Changing a nanobody against ribulose-phosphate 3-epimerase

The surface this nanobody covers on ribulose-phosphate 3-epimerase is mostly helical, with a small hydrophobic patch bordered by polar and acidic side chains.

Target sequence: MNKFIAPSLLAADFGNLQRDIEMINKSEADWFHIDVMDGVFVPNISFGMPVIKAIKKHAKKTLDVHLMIVDPDRFIEDFKNVGADILTVHYEACPHLHRTIQAIKAQGMKAGVSLNPHTPIAVLEDIITDLDLVLLMSVNPGFGGQSFIENTYKKVEQEQLKALIEFSSSNALIEVDGGVTDENIEKLSKVGVDAFVAGNFVFKSKNPLKTISDLKKLAIG

Starting nanobody: QVQLVESGGGSVQPGESLRLSCQASGRTIKDVYMAWYRQAPGKQRELVARIYFTGHTDYGDSAWGRFTISRDNTRNTVYLQMTSLNVEDTAVYYCNGVGPAEGGPGEIEDYWGRGTQVTVSS

Here is the predicted structure of the unmutated complex.
């Protein structure tokens, strides 16, 4: 049973990014989670191609790139060229989703789709066999963090994302971003989540290497 | 114990119709993805039709335009209405269900019936 820990570099120390990348390289983490935000799809701006290229120079593990941007088709080849291994776009940003997914795969990347909390799993019924990853966003992490994780359980259990994947003979993995801690990762794993994005819980902990190891053990069970 | 039991198979002539039924027992199917598959002798099993618990349906290439999948949750039954049958439709037809274990939070179960024979010959 493969369970993946993906520390979010958005929570890293950008003044010492190489140090944090090398810490993740030595850890039991599996992926680098990279959040790209454009200030239009979401009300914040993070970082883009030059920073990702620098990350790629030092990273020894999978680059799991999550695009929170409008019109991501503009940049698919660019993200491949700077080293993305997995490229996840938001359903809500892609009116031609099947075409977008095929373009990602044509560049040799694994293709993912992210859903905002209000978007039902049913929108994936006709495309799930084309996906390598489904990324579930929790609700606003600065407000009602526990409700945030419970909504994710509802999508996996009540809306039956795992059953849809199995019914369709899809290879898609389930990833969760937002609010993952040692207090919820076991339950998330048991309901069928495969990949766990953790930001501040890892980077602001006393010993990030131990925190990552503990998360990995809890995810595996 | 969950069981899927197919019925309604038989021998018909080309151009005729059949309606297959799949009766589930041991759980309700209202939250279960249901499908029909078929397997001709010496061939791989192939998808015929799917019906999602949300009501969405889709069809394999060989069934498109001729077959209709439906469900009746009050009777715990899935149907396959087959029209314009031809010799290439001769196969064993299997009912399939995928859904959460009833009462269980995270385990997915995959159910199969034993199949019903459909034979189309002149």
């Amino acid at each position: 049973m493969n369970k993946f820990i993906a520390p979010s570099l958005l929570a890293a120390d950008f003044g010492n990014l190489q140090r944090d990348i090398e810490m993740i390289n030595k850890s039991e983490a599996d992926w680098f989670h990279i959040d790209v935000m454009d200030g239009v799809f979401v009300p914040n701006i993070s970082f883009g191609m030059p920073v990702i290229k620098a990350i790629k120079k030092h990273a020894k593990k999978t680059l799991d790139v999550h695009l929170m941007i409008v019109d991501p088709d503009r940049f698919i080849e660019d993200f491949k060229n700077v080293g993305a291994d997995i490229l996840t776009v938001h359903y809500e940003a892609c009116p031609h989703l099947h075409r977008t997914i095929q373009a990602i795969k044509a560049q040799g990347m694994k293709a993912g789709v992210s859903l905002n909390p209000h978007t039902p799993i049913a929108v994936l019924e006709d495309i799930i066999t084309d996906l390598d990853l489904v990324l579930l966003m929790s609700v606003n992490p600065g407000f009602g963090g526990q409700s945030f994780i419970e909504n994710t359980y509802k999508k996996v259990e009540q809306e039956q994302l795992k059953a849809l994947i199995e019914f369709s003979s899809s290879n898609a993995l389930i990833e969760v971003d937002g609010g993952v801690t040692d207090e919820n990762i076991e339950k998330l794993s048991k309901v069928g989540v495969d990949a766990f994005v953790a930001g501040n819980f890892v980077f602001k902990s006393k010993n990030p290497l131990k925190t990552i190891s503990d998360l990995k053990k809890l995810a595996i069970g | 114990q969950v069981q899927l039991v197919e019925s309604g198979g038989g021998s018909v002539q080309p151009g005729e119709s059949l309606r297959l039924s799949c009766q589930a027992s041991g759980r309700t199917i209202k939250d279960v993805y249901m499908a029909w598959y078929r397997q001709a002798p010496g061939k791989q099993r192939e998808l015929v039709a799917r019906i999602y618990f949300t009501g969405h349906t889709d069809y394999g290439d060989s069934a498109w335009g001729r077959f209709t999948i439906s469900r009746d949750n009050t009777r715990n039954t899935v149907y396959l209405q087959m029209t314009s049958l031809n010799v290439e439709d001769t196969a064993v037809y299997y009912c399939n269900g995928v859904g959460p274990a009833e009462g269980g939070p995270g385990e997915i179960e995959d159910y199969w019936g034993r199949g019903t024979q459909v034979t189309v010959s002149s």

Numbering runs sequentially along each chain, not by an antibody scheme. Every structure and outcome here comes from computation, not measurement. Each mutant changes the nanobody and is compared with the parent sequence, the best design so far.

Problem: What do H to Y at position 56 and I to V at 108 do? H56 hydrogen-bonds to target D126 and touches E125, while I108 rests on target K162, A163 and E166.

Solution: The mutant scores far below the parent sequence. It has no reliable pose, and neither change can be singled out.

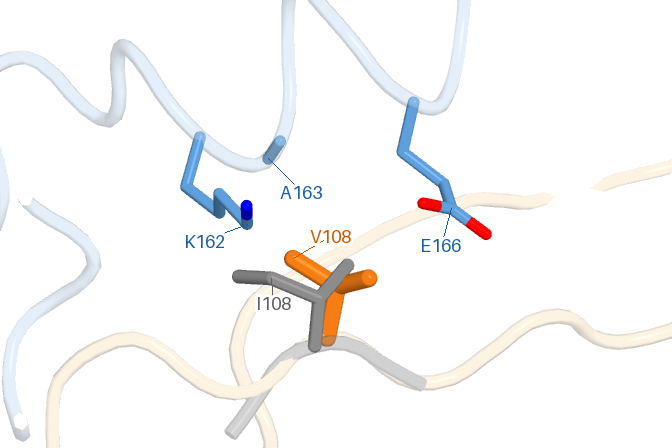
I to V at 108 near target K162, A163 and E166, with old side chains gray, new ones orange and target residues blue. Here and below, any dashes link polar atoms that lie close in one sampled model; the description keeps to bonds found in a majority of the models.

Problem: What about P to S at 100 and P to V at 105? In CDR3, P100 lies against target Q160, and P105 grazes target E157.

Solution: This is a predicted gain, and both changes are kept. S100 hydrogen-bonds to Q160 through backbone and side chain, while V105 reaches target K190 and V191. Either may help, though binder D110 now sits near the like-charged target E166.

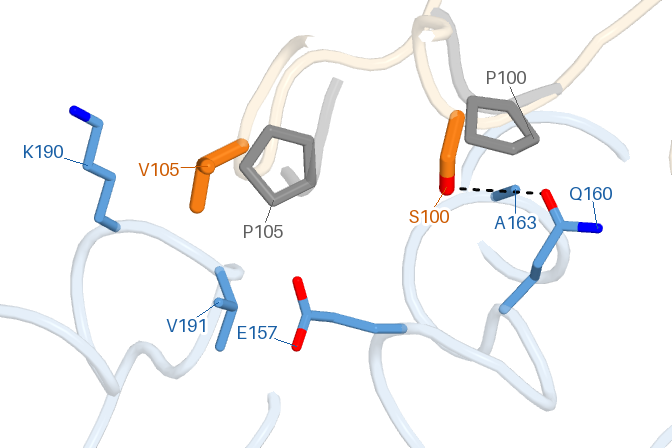
P to S at 100 and P to V at 105, with target Q160, K190 and V191.

Problem: How do Y to R at 33 and A to M at 35 fare? In CDR1, Y33 covers target A163, L164 and F167, and A35 also meets F167.

Solution: The pair is predicted to weaken binding greatly, with no dependable pose. Charge or extra bulk may suit this hydrophobic patch poorly.

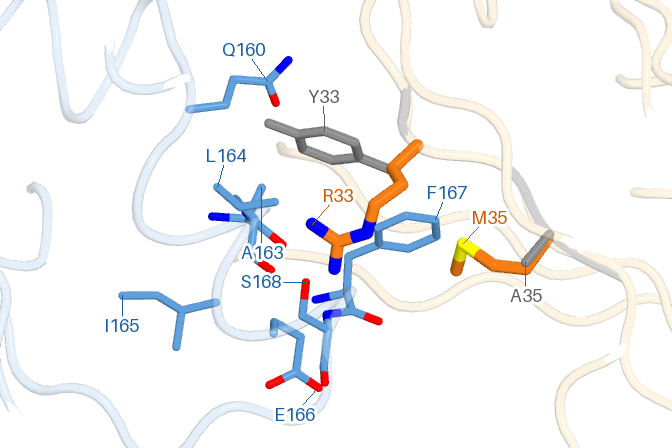
Y to R at 33 and A to M at 35, overlaid on the parent pose near target L164 and F167.

Problem: What follows from F to W at 53 and N to T at 96? F53 leans on target Q160, and N96 brushes target F167.

Solution: The mutant scores below the parent sequence. W53 meets target E159 instead, and T96 makes no lasting contact. Binder T54 gains packing on target E125 as H56 loses it, so CDR2 may shift.

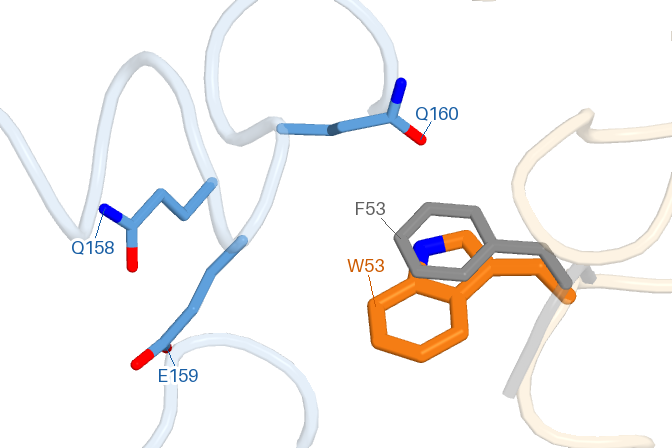
F to W at 53 beside target E159 and Q160.

Problem: What of D to W at 31, Y to D at 33, I to V at 51 and Y to P at 52? D31's backbone bonds to target Q160, both tyrosines cover target L164 and F167, and I51 skims F167.

Solution: A large predicted loss follows, and the pose is uncertain. Removing both rings from the hydrophobic patch is a plausible cause.

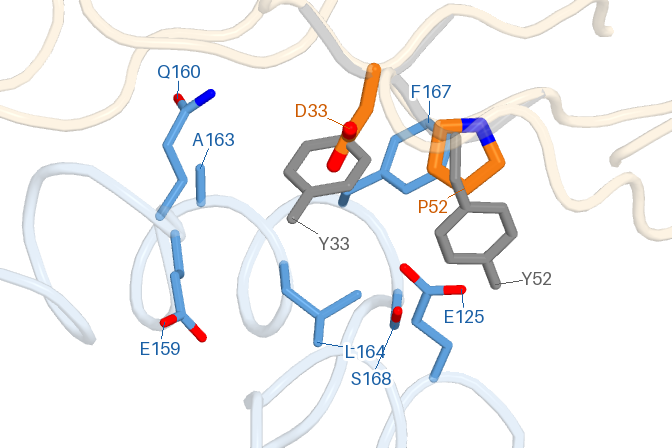
Y to D at 33 and Y to P at 52, overlaid on the parent pose near target L164 and F167.

Problem: What does G to R at 99 do? This CDR3 glycine only grazes target Q160 and A163.

Solution: It scores far below the parent sequence, without a trustworthy pose. Such faint contacts do not explain why.

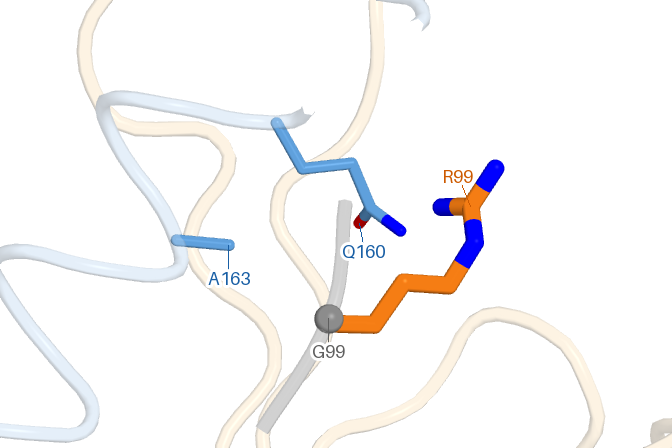
G to R at 99, overlaid on the parent pose near target Q160 and A163.

Problem: How does H to Y at 56 fare alone? H56, in CDR2, touches target E125 and hydrogen-bonds to D126.

Solution: It is predicted to strengthen binding and joins the parent sequence. Y56 lies against both acids without that bond. Binder R50 gains a hydrogen bond to the target F167 backbone, and F53's backbone gains one to E125. Binder D58 and D110 no longer sit close to target acids, so the benefit may come from a resettled interface.

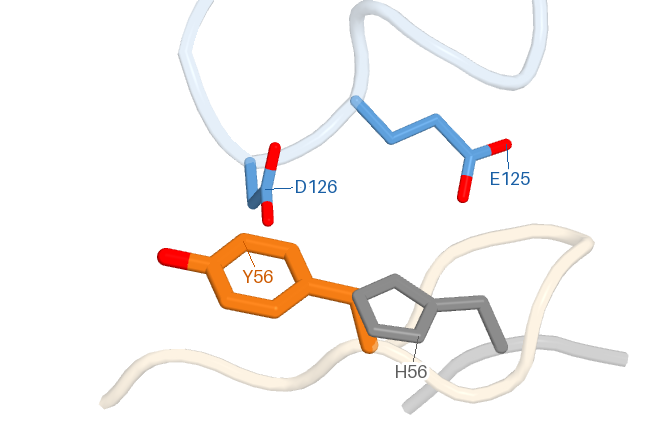
H to Y at 56 beside target E125 and D126.

Problem: What about F to L at 53 with G to F at 103? F53 contacts target E125 and Q160, while G103, in CDR3, has no consistent partner.

Solution: The predicted loss is large. With no convincing pose, the two effects cannot be separated here.

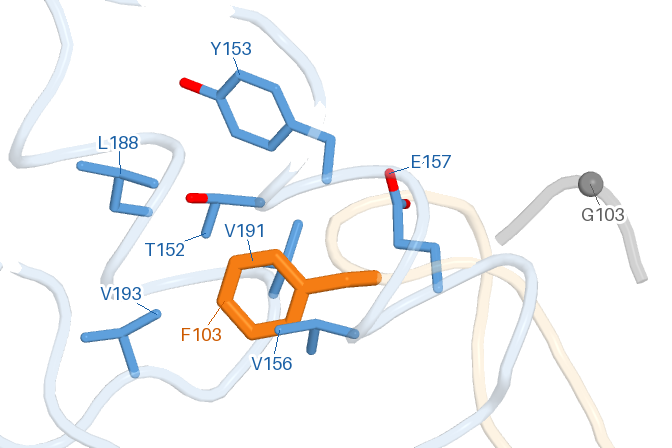
G to F at 103, overlaid on the parent pose near target V156, E157 and V191.

Problem: What happens with V to P at 105? V105 sits against target K190 and V191.

Solution: This mutant scores far below the parent sequence. P105 only brushes target E157 and K190, suggesting that contact with V191 matters in this loop.

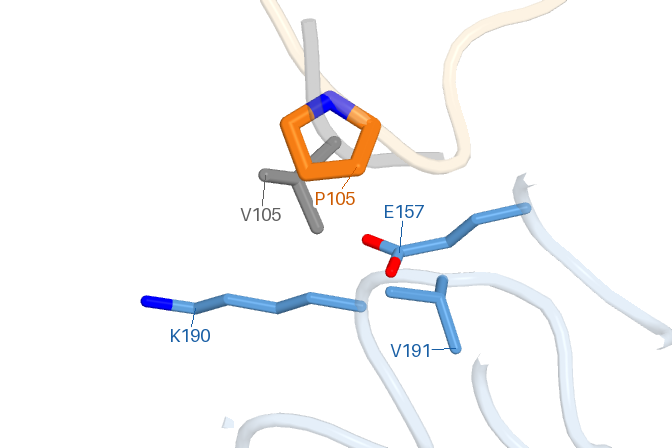
V to P at 105 with target E157, K190 and V191.

Problem: What comes of Y to E at 33, S to L at 100, V to N at 105 and G to P at 106? Y33 covers the hydrophobic patch, S100 bonds to target Q160, V105 meets target K190 and V191, and G106 skims that pair.

Solution: Binding is predicted to weaken sharply, and no firm pose emerges. Several contacts are disturbed at once, so the cause is unresolved.

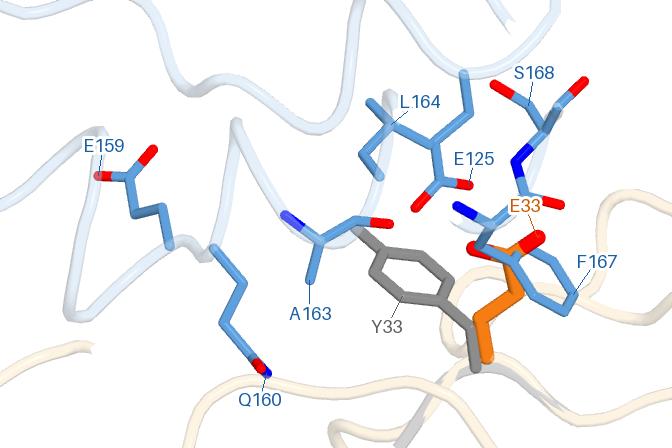
Y to E at 33, overlaid on the parent pose near target A163, L164 and F167.

Problem: What does G to F at 103 do alone? G103 makes no regular target contact.

Solution: It brings a large predicted loss and no reliable pose, enough to account for the earlier result with L53. The loop may need glycine's flexibility or small size.

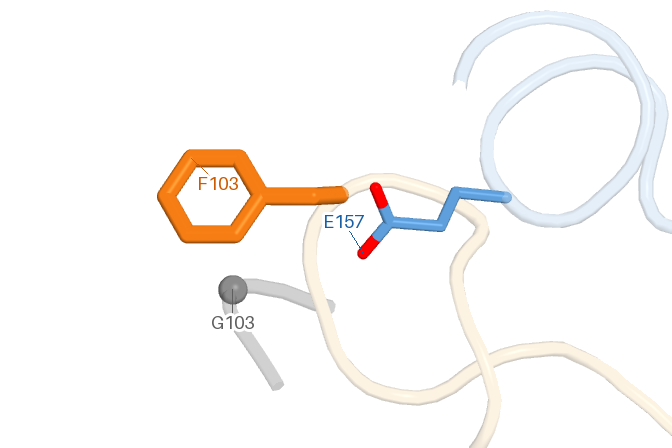
G to F at 103, overlaid on the parent pose near target E157.

Problem: How about Y to T at 33? The tyrosine spans target A163, L164 and F167.

Solution: The mutant scores far below the parent sequence, its pose undetermined. Threonine is probably too short to replace the ring's broad contact.

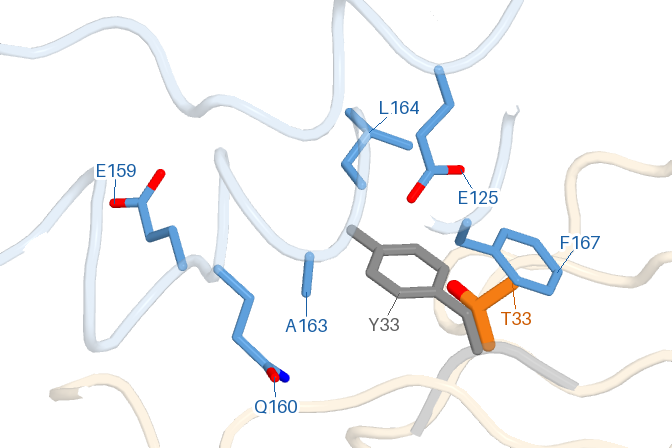
Y to T at 33, overlaid on the parent pose near target A163, L164 and F167.

Problem: What if V to P at 105 accompanies I to V at 108? V105 touches target K190 and V191, and I108 touches target K162, A163 and E166.

Solution: The mutant scores about level with the parent sequence, which stays. V108 keeps the same partners, and P105 grazes target E157, K190 and V191. These contacts hardly explain why proline now costs so little.

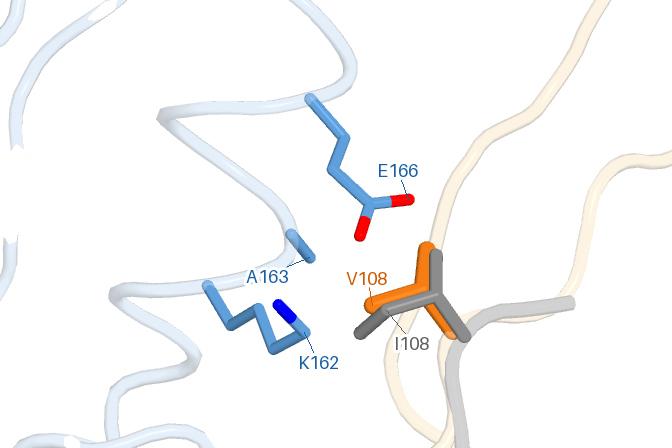
I to V at 108 beside target K162, A163 and E166.

Problem: What do R to Y at 50, Y to K at 52, F to Q at 53 and T to Y at 54 do? R50 and Y52 contact target F167, while F53 and T54 hydrogen-bond to target E125.

Solution: They are predicted to weaken binding greatly, leaving no credible pose. Rewriting this much of CDR2 probably disrupts both packing and hydrogen bonds.

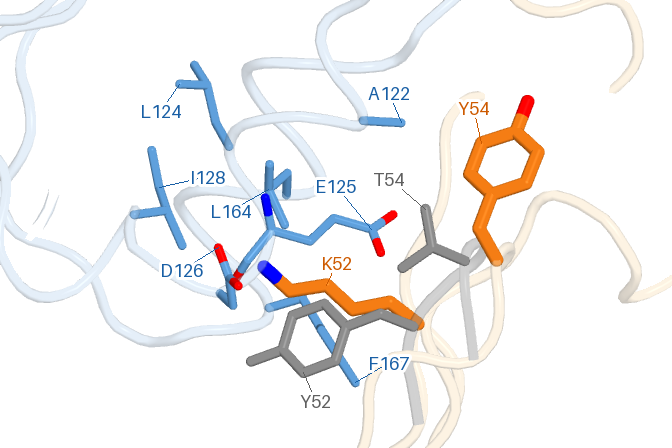
T to Y at 54 and Y to K at 52, overlaid on the parent pose near target E125 and F167.

Problem: What about Y to I at 33 and M to I at 34? Y33 lies on the hydrophobic patch, and M34 brushes target F167.

Solution: Here the predicted loss is large and the pose uncertain. Hydrophobicity alone may not suffice at 33, although the change at 34 could contribute.

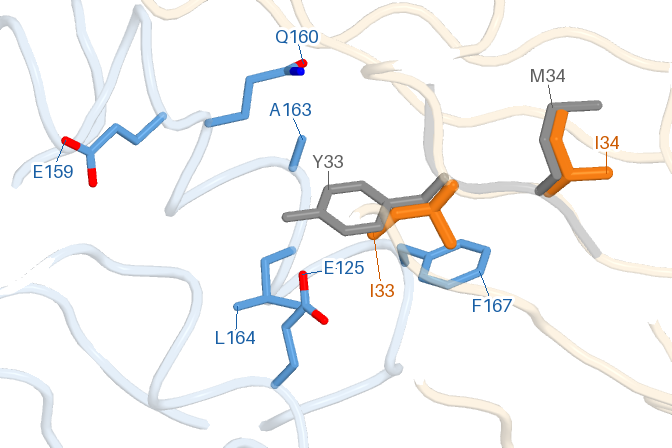
Y to I at 33 and M to I at 34, overlaid on the parent pose near target L164 and F167.

Problem: How do Y to W at 33, A to H at 35, S to G at 100 and G to V at 106 fare? Y33 and A35 meet target F167, S100 bonds to target Q160, and G106 skims target K162, K190 and V191.

Solution: The mutant scores far below the parent sequence and lacks a dependable pose. Larger rings may crowd F167, but tryptophan is not tested alone.

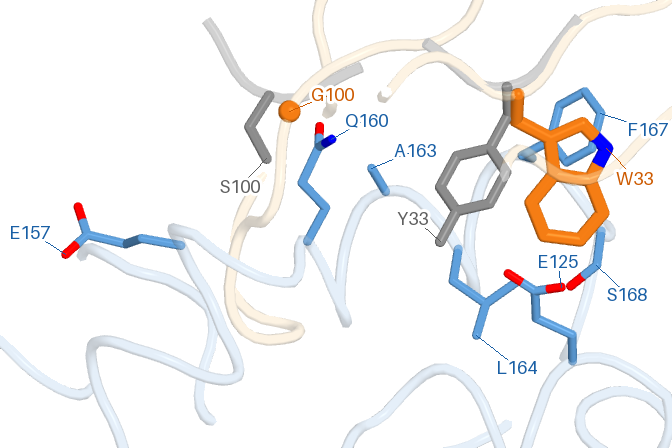
Y to W at 33 and S to G at 100, overlaid on the parent pose near target Q160 and F167.

Problem: What results from F to L at 53, G to R at 99, V to P at 105 and E to S at 109? F53 contacts target E125 and Q160, G99 grazes target Q160 and A163, V105 meets target K190 and V191, and E109 has no steady partner.

Solution: The combination is a predicted gain, and all four are kept. L53 retains the backbone bond to E125, P105 rests on V191, R99 makes only faint contact and S109 none that lasts. Binder S100 loses its side-chain bond to Q160, and I108 leaves target E166. The contacts do not explain the gain. Less negative charge may suit this acidic surface, but R99 and P105 each scored far worse alone, so context appears to matter.

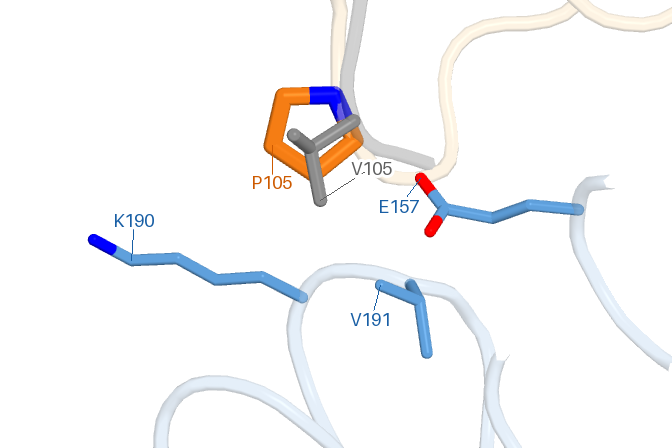
V to P at 105 with target E157, K190 and V191.

This last mutant is the best overall. It scores far above the starting nanobody and has a confident predicted interface.

Final nanobody: QVQLVESGGGSVQPGESLRLSCQASGRTIKDVYMAWYRQAPGKQRELVARIYLTGYTDYGDSAWGRFTISRDNTRNTVYLQMTSLNVEDTAVYYCNGVRSAEGGPGEISDYWGRGTQVTVSS

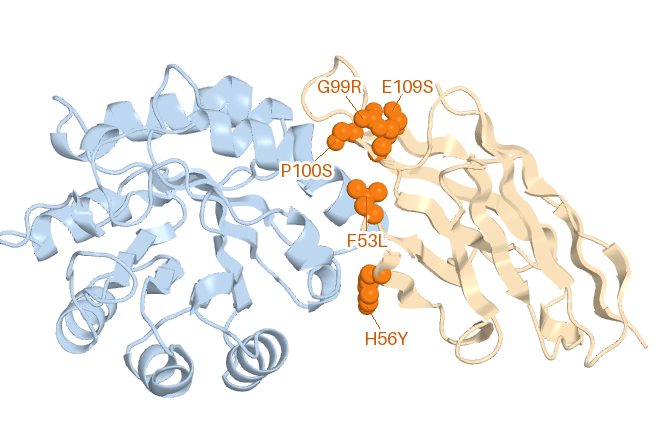
The final complex, with the target pale blue, the binder pale orange and side chains that differ from the start as orange spheres.

The predictions favor covering the target's hydrophobic patch around L164 and F167 with binder Y33 and Y52, supported by a small A35 and by V98. Around it, they favor hydrogen bonds from binder R50 to the target F167 and S168 backbone, from T54 and the backbone at 53 to target E125, and from the backbones at 31 and 100 to target Q160. Tyrosine suits position 56, beside target E125 and D126, while nonpolar side chains at 105 and 108 meet target V191 and A163 respectively.

They disfavor replacing Y33, putting a bulky ring at 103 and rewriting CDR2 wholesale, and they hint at keeping binder acids away from the target's. Changes at 99 and 105 are best judged together with the rest of the sequence.